# Editing a helical minibinder against cytochrome c-550

A lone phenylalanine is the only aromatic side chain at this site on cytochrome c-550 from *Bradyrhizobium diazoefficiens*. It shares a surface of loops and helical segments with several lysines and a scattering of small and aliphatic residues.

Target sequence: QDAAAGKTSFNKCLACHAIGEGAKNKVGPELNGLNGRKSGTAPDYSYSDANKNSGITWDEATFKEYIKDPKAKIPGTKMAFAGIKNETEINNLWTFVSQFDKDGKIKQ

Starting binder, 75 residues long: LNLTRAQRRILRLMYLFLRTGNERVAEEYTRVLKRNLSRMSDEEAARFMEVIQRYVNFMVDGSKEEVAAMIRRLQ

Co-folded model of the target and the binder:
């Protein structure tokens, strides 16, 4: 687990996403408070029906499955991402992202 | 490189954001990206974004030398 390495890997997500204090929706939704958040529920963001109807609540296991192959996990998702297959990179990415609460603040 | 002018501009701005953290740069590439995607079908948008994402992944994974060469080609 390496949050600093995860932050570096998160740069791949910045094309569409933001995280942290003051994060706003971009092409994709902001990712604050992802651990425990239902898919398709970020405020002020217009999700596809597939994401809204997926029934997924995000946690470590679900995130890891999703990031490896988003279209396999949520068929019809609009996230155009080929996936990250390296398990260490995936673990580090989750470590980084899961630090942020709904307000974009990191627990100490 | 087989990139549109819009893709080149977006990628240059994303690289600048990655180097500087300047949120105005992120606002600008987001504005340009959203504008281009709004003119496309879902299939066109997916292909457009797939290309953008490949280059962004390379900016993160590539060596300094390889990334610098790629950035020069975006000019």
């Amino acid at each position: 687990q390496d949050a600093a390495a995860g932050k570096t890997s998160f740069n791949k997500c910045l094309a569409c996403h933001a995280i942290g204090e003051g994060a706003k929706n971009k092409v994709g939704p902001e990712l604050n408070g992802l651990n425990g958040r239902k898919s398709g529920t970020a405020p002020d963001y217009s999700y596809s029906d597939a994401n809204k109807n997926s029934g997924i609540t995000w946690d470590e296991a679900t995130f890891k499955e999703y990031i490896k192959d988003p279209k396999a996990k949520i068929p019809g998702t609009k996230m155009a991402f080929a996936g990250i297959k390296n398990e260490t990179e995936i673990n580090n990415l989750w470590t980084f992202v899961s630090q942020f609460d709904k307000d974009g603040k990191i627990k100490q | 490189l087989n990139l549109t002018r819009a893709q080149r501009r977006i990628l240059r701005l994303m690289y600048l954001f990655l180097r500087t953290g300047n949120e105005r740069v992120a606002e600008e590439y987001t504005r340009v990206l959203k504008r281009n995607l709004s003119r496309m079908s879902d299939e066109e948008a997916a292909r457009f974004m797939e290309v953008i994402q490949r280059y962004v992944n390379f900016m993160v994974d590539g060596s300094k030398e390889e990334v610098a060469a790629m950035i020069r080609r975006l000019q």

Every structure here is computed, and every statement about binding is inferred from those models rather than measured. Each round edits the parent sequence, meaning the best design so far, and is judged against it. An edit is carried forward only where stated.

## Round 1: T30Q

What happens when the binder's Thr30, in helix 2, becomes a longer glutamine?

Result: T30Q leaves predicted affinity about the same. Both side chains rest against target Lys26, so the added length appears to offer little, despite some shifts in contacts elsewhere.

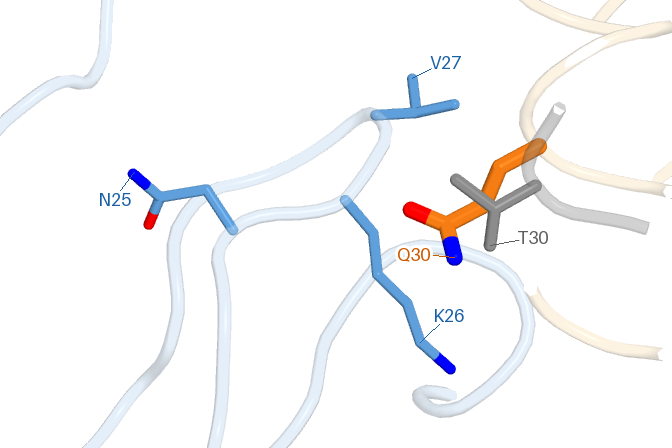
T30Q beside target Asn25, Lys26 and Val27, with the old side chain gray, the new one orange and target residues blue. Only one of the repeated predictions is pictured each time, with dashes for its possible hydrogen bonds; some don't hold up in repeat predictions, and the text doesn't count them.

## Round 2: V60E

How does glutamate compare with valine at binder position 60, in helix 3?

Result: Computed binding goes down with V60E. Val60 nestles against target Thr8, Asn11 and Lys12, whereas the edited binder cannot be placed reliably. Although a lysine is nearby, this spot probably suits a compact nonpolar group more than a charge that must shed water.

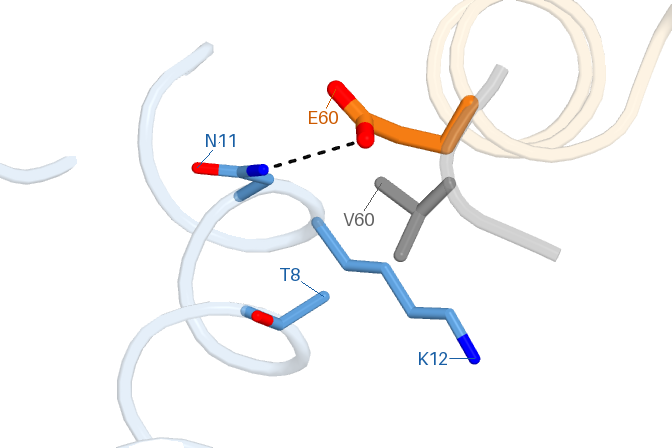
V60E with target Thr8, Asn11 and Lys12.

## Round 3: R19L

Does replacing the binder's charged Arg19, in helix 1, with leucine matter?

Result: R19L ranks about level with the parent sequence. Neither residue keeps steady contact with the target, and a new contact between binder Met49 and target Ala80 brings no evident benefit.

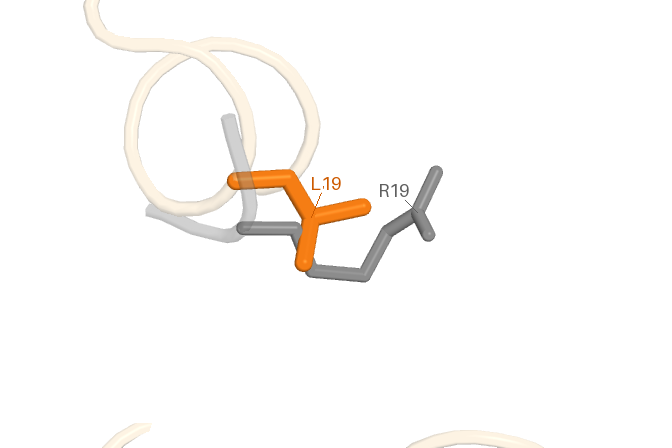
R19L, with no target residue close enough to draw.

## Round 4: L16E

What follows from putting an acid in place of the binder's Leu16, in helix 1?

Result: With L16E, computed binding holds roughly steady. Position 16 has no lasting target contact in either form, which may explain why it accepts a charge.

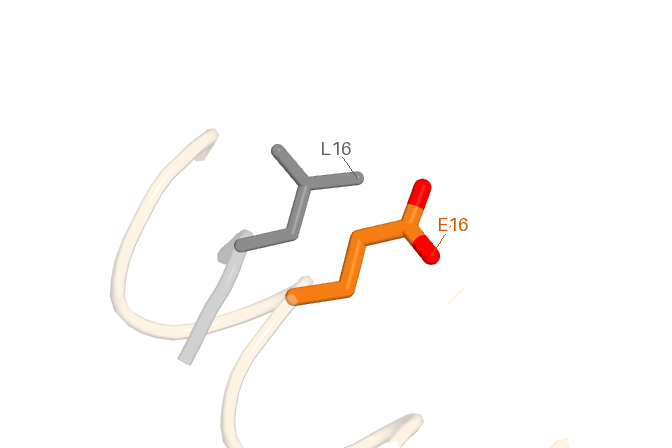
L16E, with no target residue within drawing range.

## Round 5: Y29F

How does the binder respond when Tyr29, in helix 2, is stripped of its hydroxyl?

Result: Predicted affinity is essentially unchanged by Y29F. Tyrosine hydrogen-bonds to the target's Leu14 backbone and to Lys26, which it also leans on. Phenylalanine gives up these interactions and meets target Ala15 instead, suggesting that the hydrogen bonds bring little net gain.

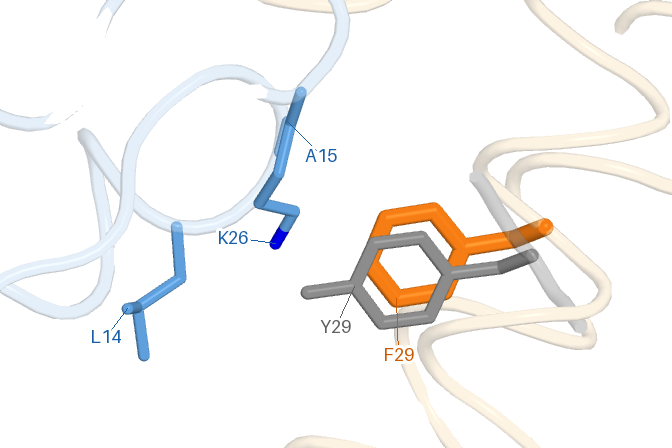
Y29F with target Leu14, Ala15 and Lys26.

## Round 6: L18S

What does a small, polar serine do in place of the binder's Leu18, in helix 1?

Result: L18S ranks worse. Leucine lies against target Asn11, and with serine the model finds no dependable binding arrangement. The likely cost is the nonpolar bulk that covers this part of the target helix.

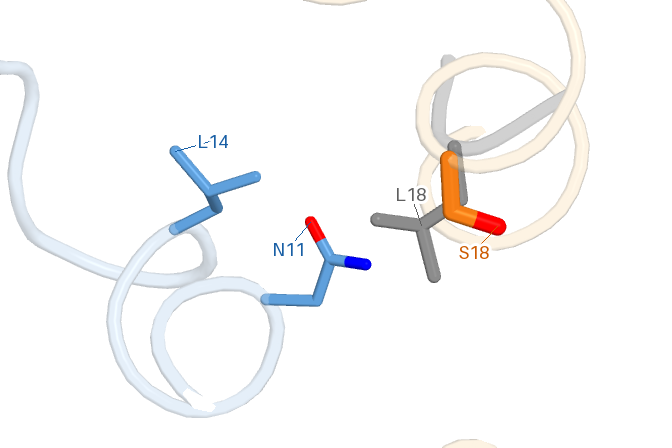
L18S with target Asn11 and Leu14.

## Round 7: A46V

What is the effect of enlarging the binder's Ala46, in helix 3, to valine?

Result: A46V ranks about the same. Alanine only grazes target Ala80. The valine design's placement is uncertain, so the contacts cannot show what the extra bulk does.

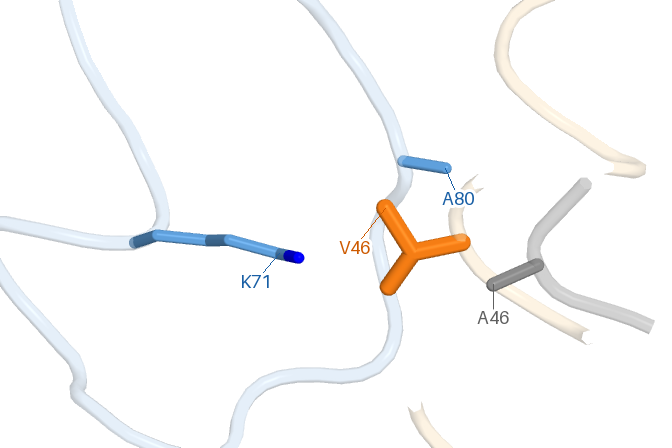
A46V with target Lys71 and Ala80.

## Round 8: V60S

How does an uncharged serine fare in place of the binder's Val60?

Result: Predicted affinity decreases with V60S. Valine's fit against target Thr8, Asn11 and Lys12 gives way to an ill-defined complex. Since serine and glutamate both rank worse, lost nonpolar packing is a likelier explanation than charge alone.

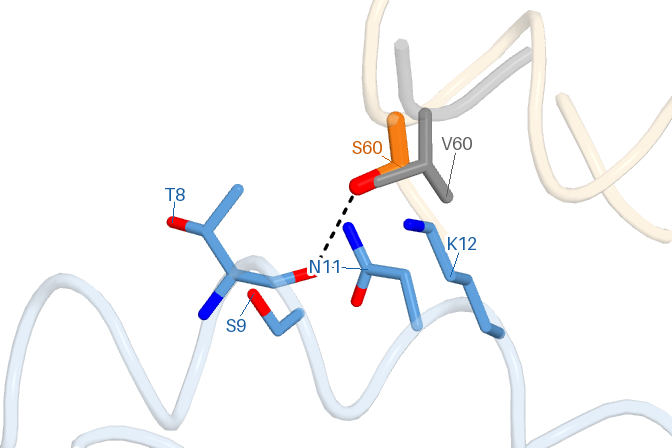
V60S with target Thr8, Ser9, Asn11 and Lys12.

## Round 9: V56D and V60Q

What if two valines in binder helix 3 become aspartate and glutamine together?

Result: The V56D and V60Q pair ranks worse. Both valines touch target Lys12, with Val60 also reaching Thr8 and Asn11, and the edited binder has no settled position. The valines plausibly cover the lysine's hydrocarbon stem, but the loss cannot be assigned to either edit alone.

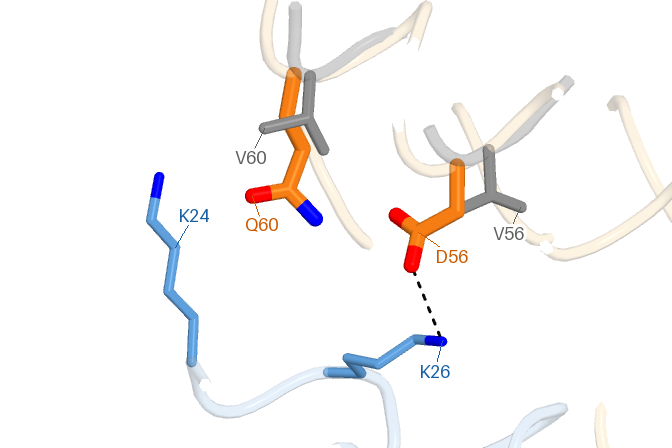
V56D and V60Q, with the old binder laid onto the new pose and target Lys24 and Lys26 drawn.

## Round 10: R54K

Does it matter which basic residue occupies binder position 54, in helix 3?

Result: Computed binding stays about level with R54K. Arginine has no consistent target partner here. The lysine design cannot be positioned with confidence, so its contacts offer no explanation.

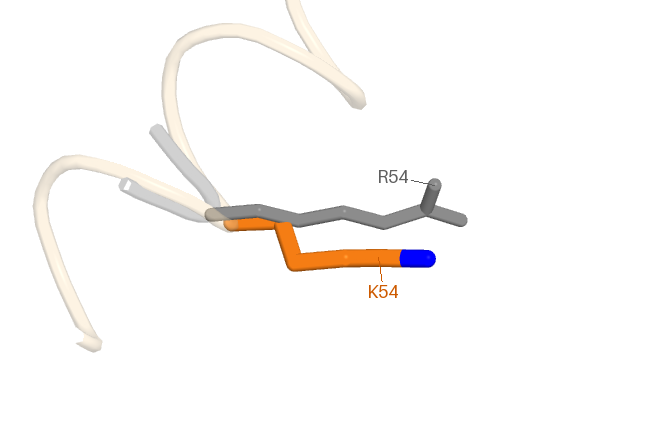
R54K, with no target residue near enough to show.

## Round 11: Q53W

What does a large tryptophan do in place of the binder's Gln53, in helix 3?

Result: Q53W makes little difference to predicted affinity. Glutamine hydrogen-bonds to the target's Lys12 backbone and touches Phe81. Tryptophan spreads across target Lys12, Phe81, Gly83 and Ile84 and bonds to the Gly83 backbone. The broader footprint may simply trade one set of interactions for another.

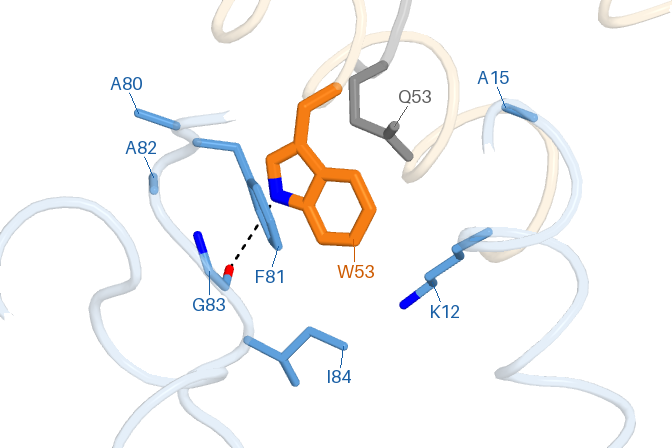
Q53W with target residues including Lys12, Phe81, Gly83 and Ile84.

## Round 12: M14L

How does branched leucine compare with the binder's flexible Met14, in helix 1?

Result: M14L ranks roughly even with the parent sequence. Either side chain covers target Ala15, while binder Tyr29 rearranges its hydrogen bonding. Leucine seems an adequate nonpolar substitute in this setting.

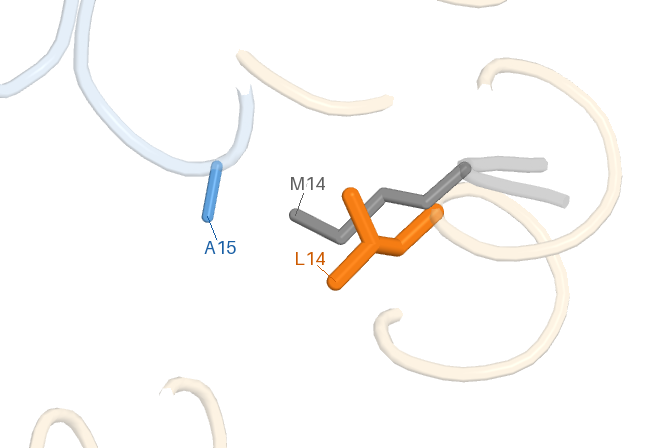
M14L with target Ala15.

## Round 13: A26E

What happens when the binder's Ala26, in helix 2, becomes glutamate?

Result: Predicted affinity increases greatly, and A26E is carried forward. Alanine hardly reaches target Lys26, which happens to share its number. Glutamate lies along that lysine and forms a salt bridge with it, and this charge pairing probably drives the gain. Elsewhere, binder Met14 and Tyr29 gain packing against target Leu14, and binder Asp42 pairs with target Lys78. That last bridge also appears in rounds 1, 4 and 5 without benefit, so it is unlikely to be the main cause.

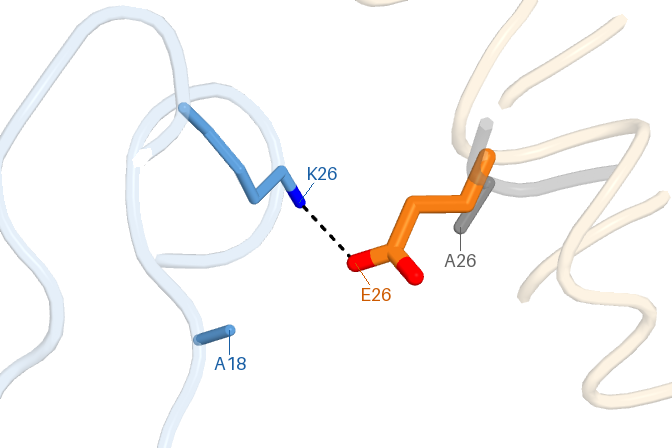
A26E with target Ala18 and Lys26.

## Round 14: L1S and E26D

What comes of shortening binder Glu26 to aspartate while Leu1, in the terminal loop, becomes serine?

Result: Computed binding goes up, and both L1S and E26D join the parent sequence. Aspartate keeps the packing and salt bridge with target Lys26, while position 1 has no steady target contact before or after. Binder Tyr29 exchanges its hydrogen bonds to target Leu14 and Lys26 for one to the Ala15 backbone. The shorter acid may seat helix 2 more favorably, but neither edit is tested alone.

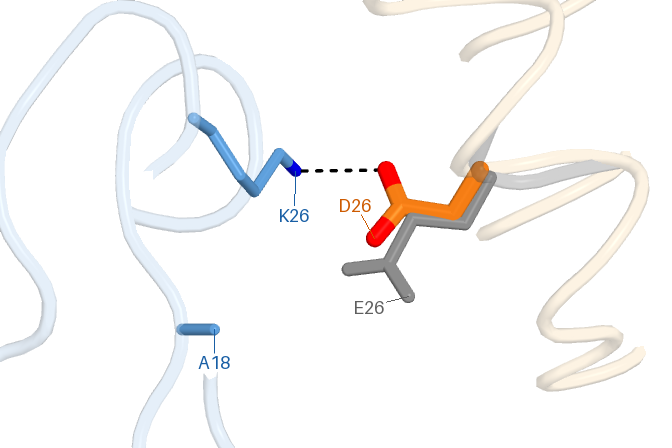
E26D with target Ala18 and Lys26.

## Round 15: D42M

How does methionine fare in place of the binder's Asp42, in helix 3?

Result: D42M leaves computed binding about where it was. Neither residue holds a steady target contact in this comparison. The bridge from Asp42 to target Lys78 comes and goes between models, which suggests a minor role.

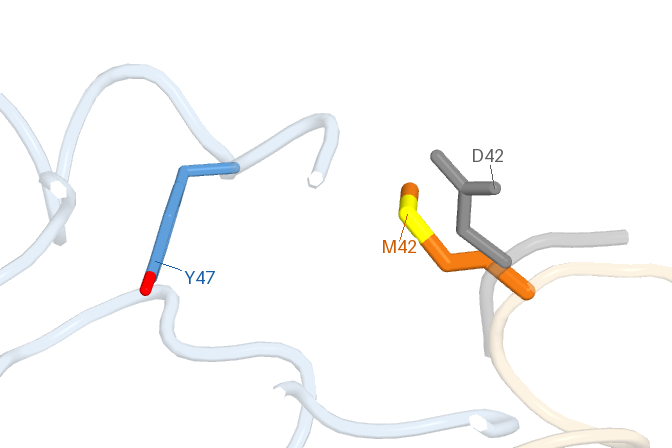
D42M with target Tyr47.

## Round 16: M14L

What does leucine at binder position 14 do now that the parent sequence carries Ser1 and Asp26?

Result: This time M14L ranks slightly worse. Methionine now touches both Leu14 and Ala15 of the target, whereas leucine reaches only Ala15. In round 12, methionine has no contact with target Leu14 to lose, which may explain the difference.

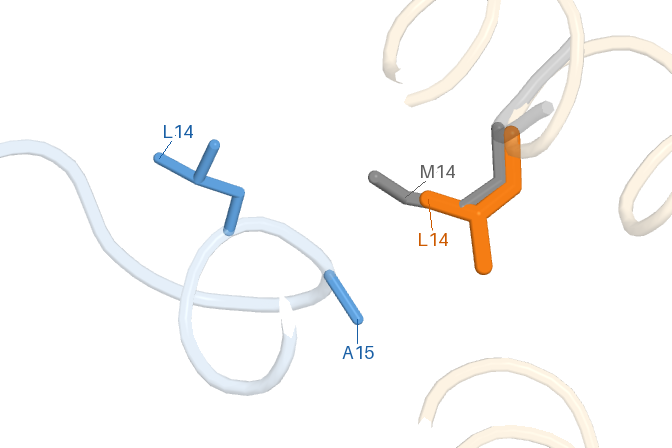
M14L with target Leu14 and Ala15.

## Round 17: D26K

What follows from reversing the charge at binder position 26?

Result: Predicted affinity decreases sharply with D26K. Aspartate's salt bridge to target Lys26 is gone, and no convincing complex emerges. Repulsion between the two lysines is a reasonable inference, consistent with both acids ranking well here.

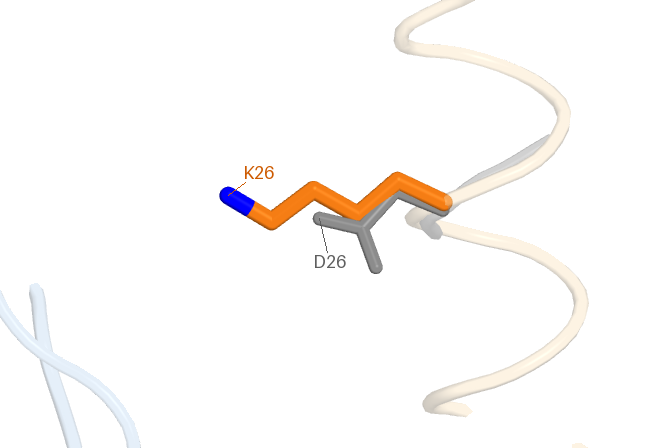
D26K, with the old binder laid onto the new pose and no target residue close enough to draw.

## Round 18: Y29I

How does aliphatic isoleucine compare with the binder's aromatic Tyr29?

Result: Computed binding goes up slightly, and Y29I is kept. Tyrosine rests on target Ala15 and bonds to its backbone, while isoleucine only brushes it. Binder Leu33 now reaches that alanine, although binder Asp26 and Leu37 lose their packing on target Lys26 and Val27, respectively. A smaller residue may let helix 2 settle differently, but the contacts do not clearly explain the gain.

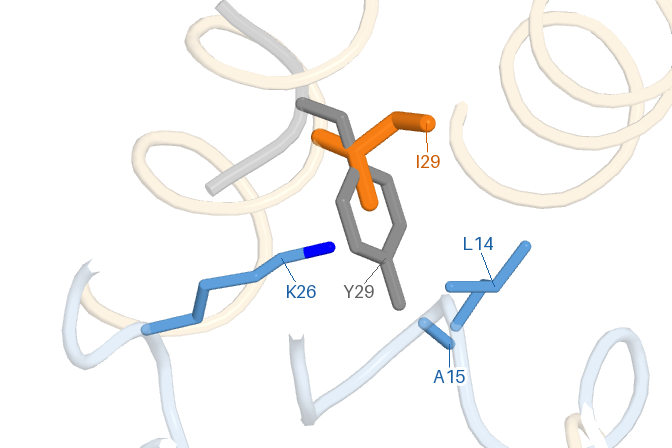
Y29I with target Leu14, Ala15 and Lys26.

## Round 19: F48Y and R54K

What do two conservative edits in binder helix 3, at Phe48 and Arg54, do together?

Result: F48Y with R54K ranks about the same. Neither aromatic residue at position 48 steadily engages the target. Arg54 lies against target Phe81 in this parent sequence, and lysine does likewise, presumably because it offers a similar hydrocarbon stem.

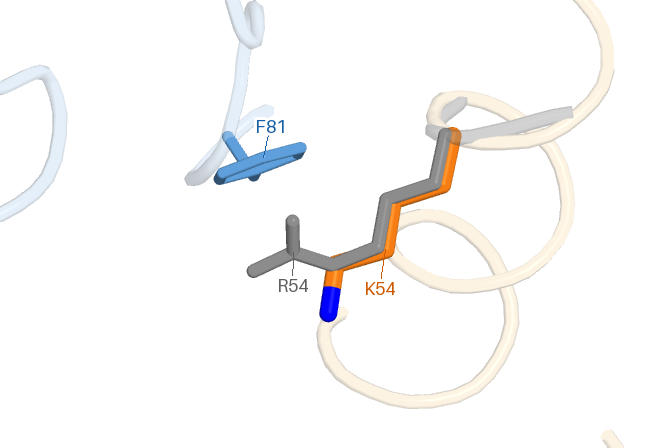
R54K with target Phe81.

## The final design: L1S, A26D and Y29I

The best design comes from round 18. It ranks far better than the starting binder, and its interface is predicted with confidence.

Final sequence: SNLTRAQRRILRLMYLFLRTGNERVDEEITRVLKRNLSRMSDEEAARFMEVIQRYVNFMVDGSKEEVAAMIRRLQ

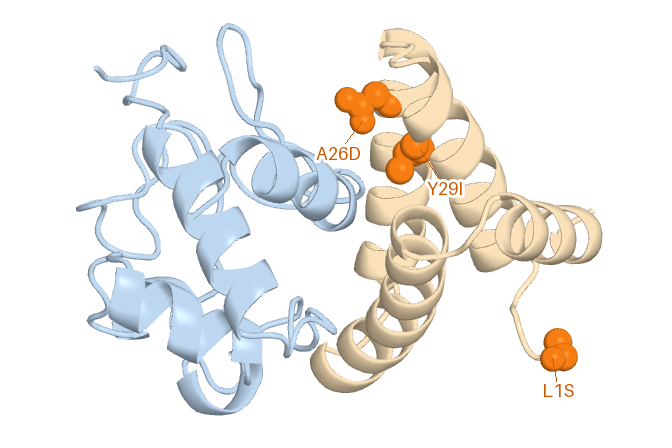
The whole final complex, with the target pale blue, the binder pale orange and the side chains changed by L1S, A26D and Y29I as orange spheres.

## What this target wants from a binder

Above all, the predictions favor an acid at binder position 26, facing target Lys26. Glutamate gives the large gain, and aspartate ranks better still when accompanied by Ser1.

They also favor nonpolar side chains along the target's Thr8 to Ala15 stretch. Binder Leu18 covers target Asn11, and binder Val60 fits against target Thr8, Asn11 and Lys12. Methionine at binder position 14 has a slight edge over leucine when it reaches target Leu14, and isoleucine a slight edge over tyrosine at position 29. The binder's Phe17, Leu33 and Val56 add packing, and its Asp61 pairs with target Lys12, though none of these is tested alone.

Beside target Phe81, the models accept glutamine or tryptophan at binder position 53 and arginine or lysine at 54. Single edits away from the interface change little. The choices to avoid, according to the predictions, are a positive charge at position 26 and polar replacements for Leu18, Val60 or the Val56 and Val60 pair, even where a target lysine lies close by.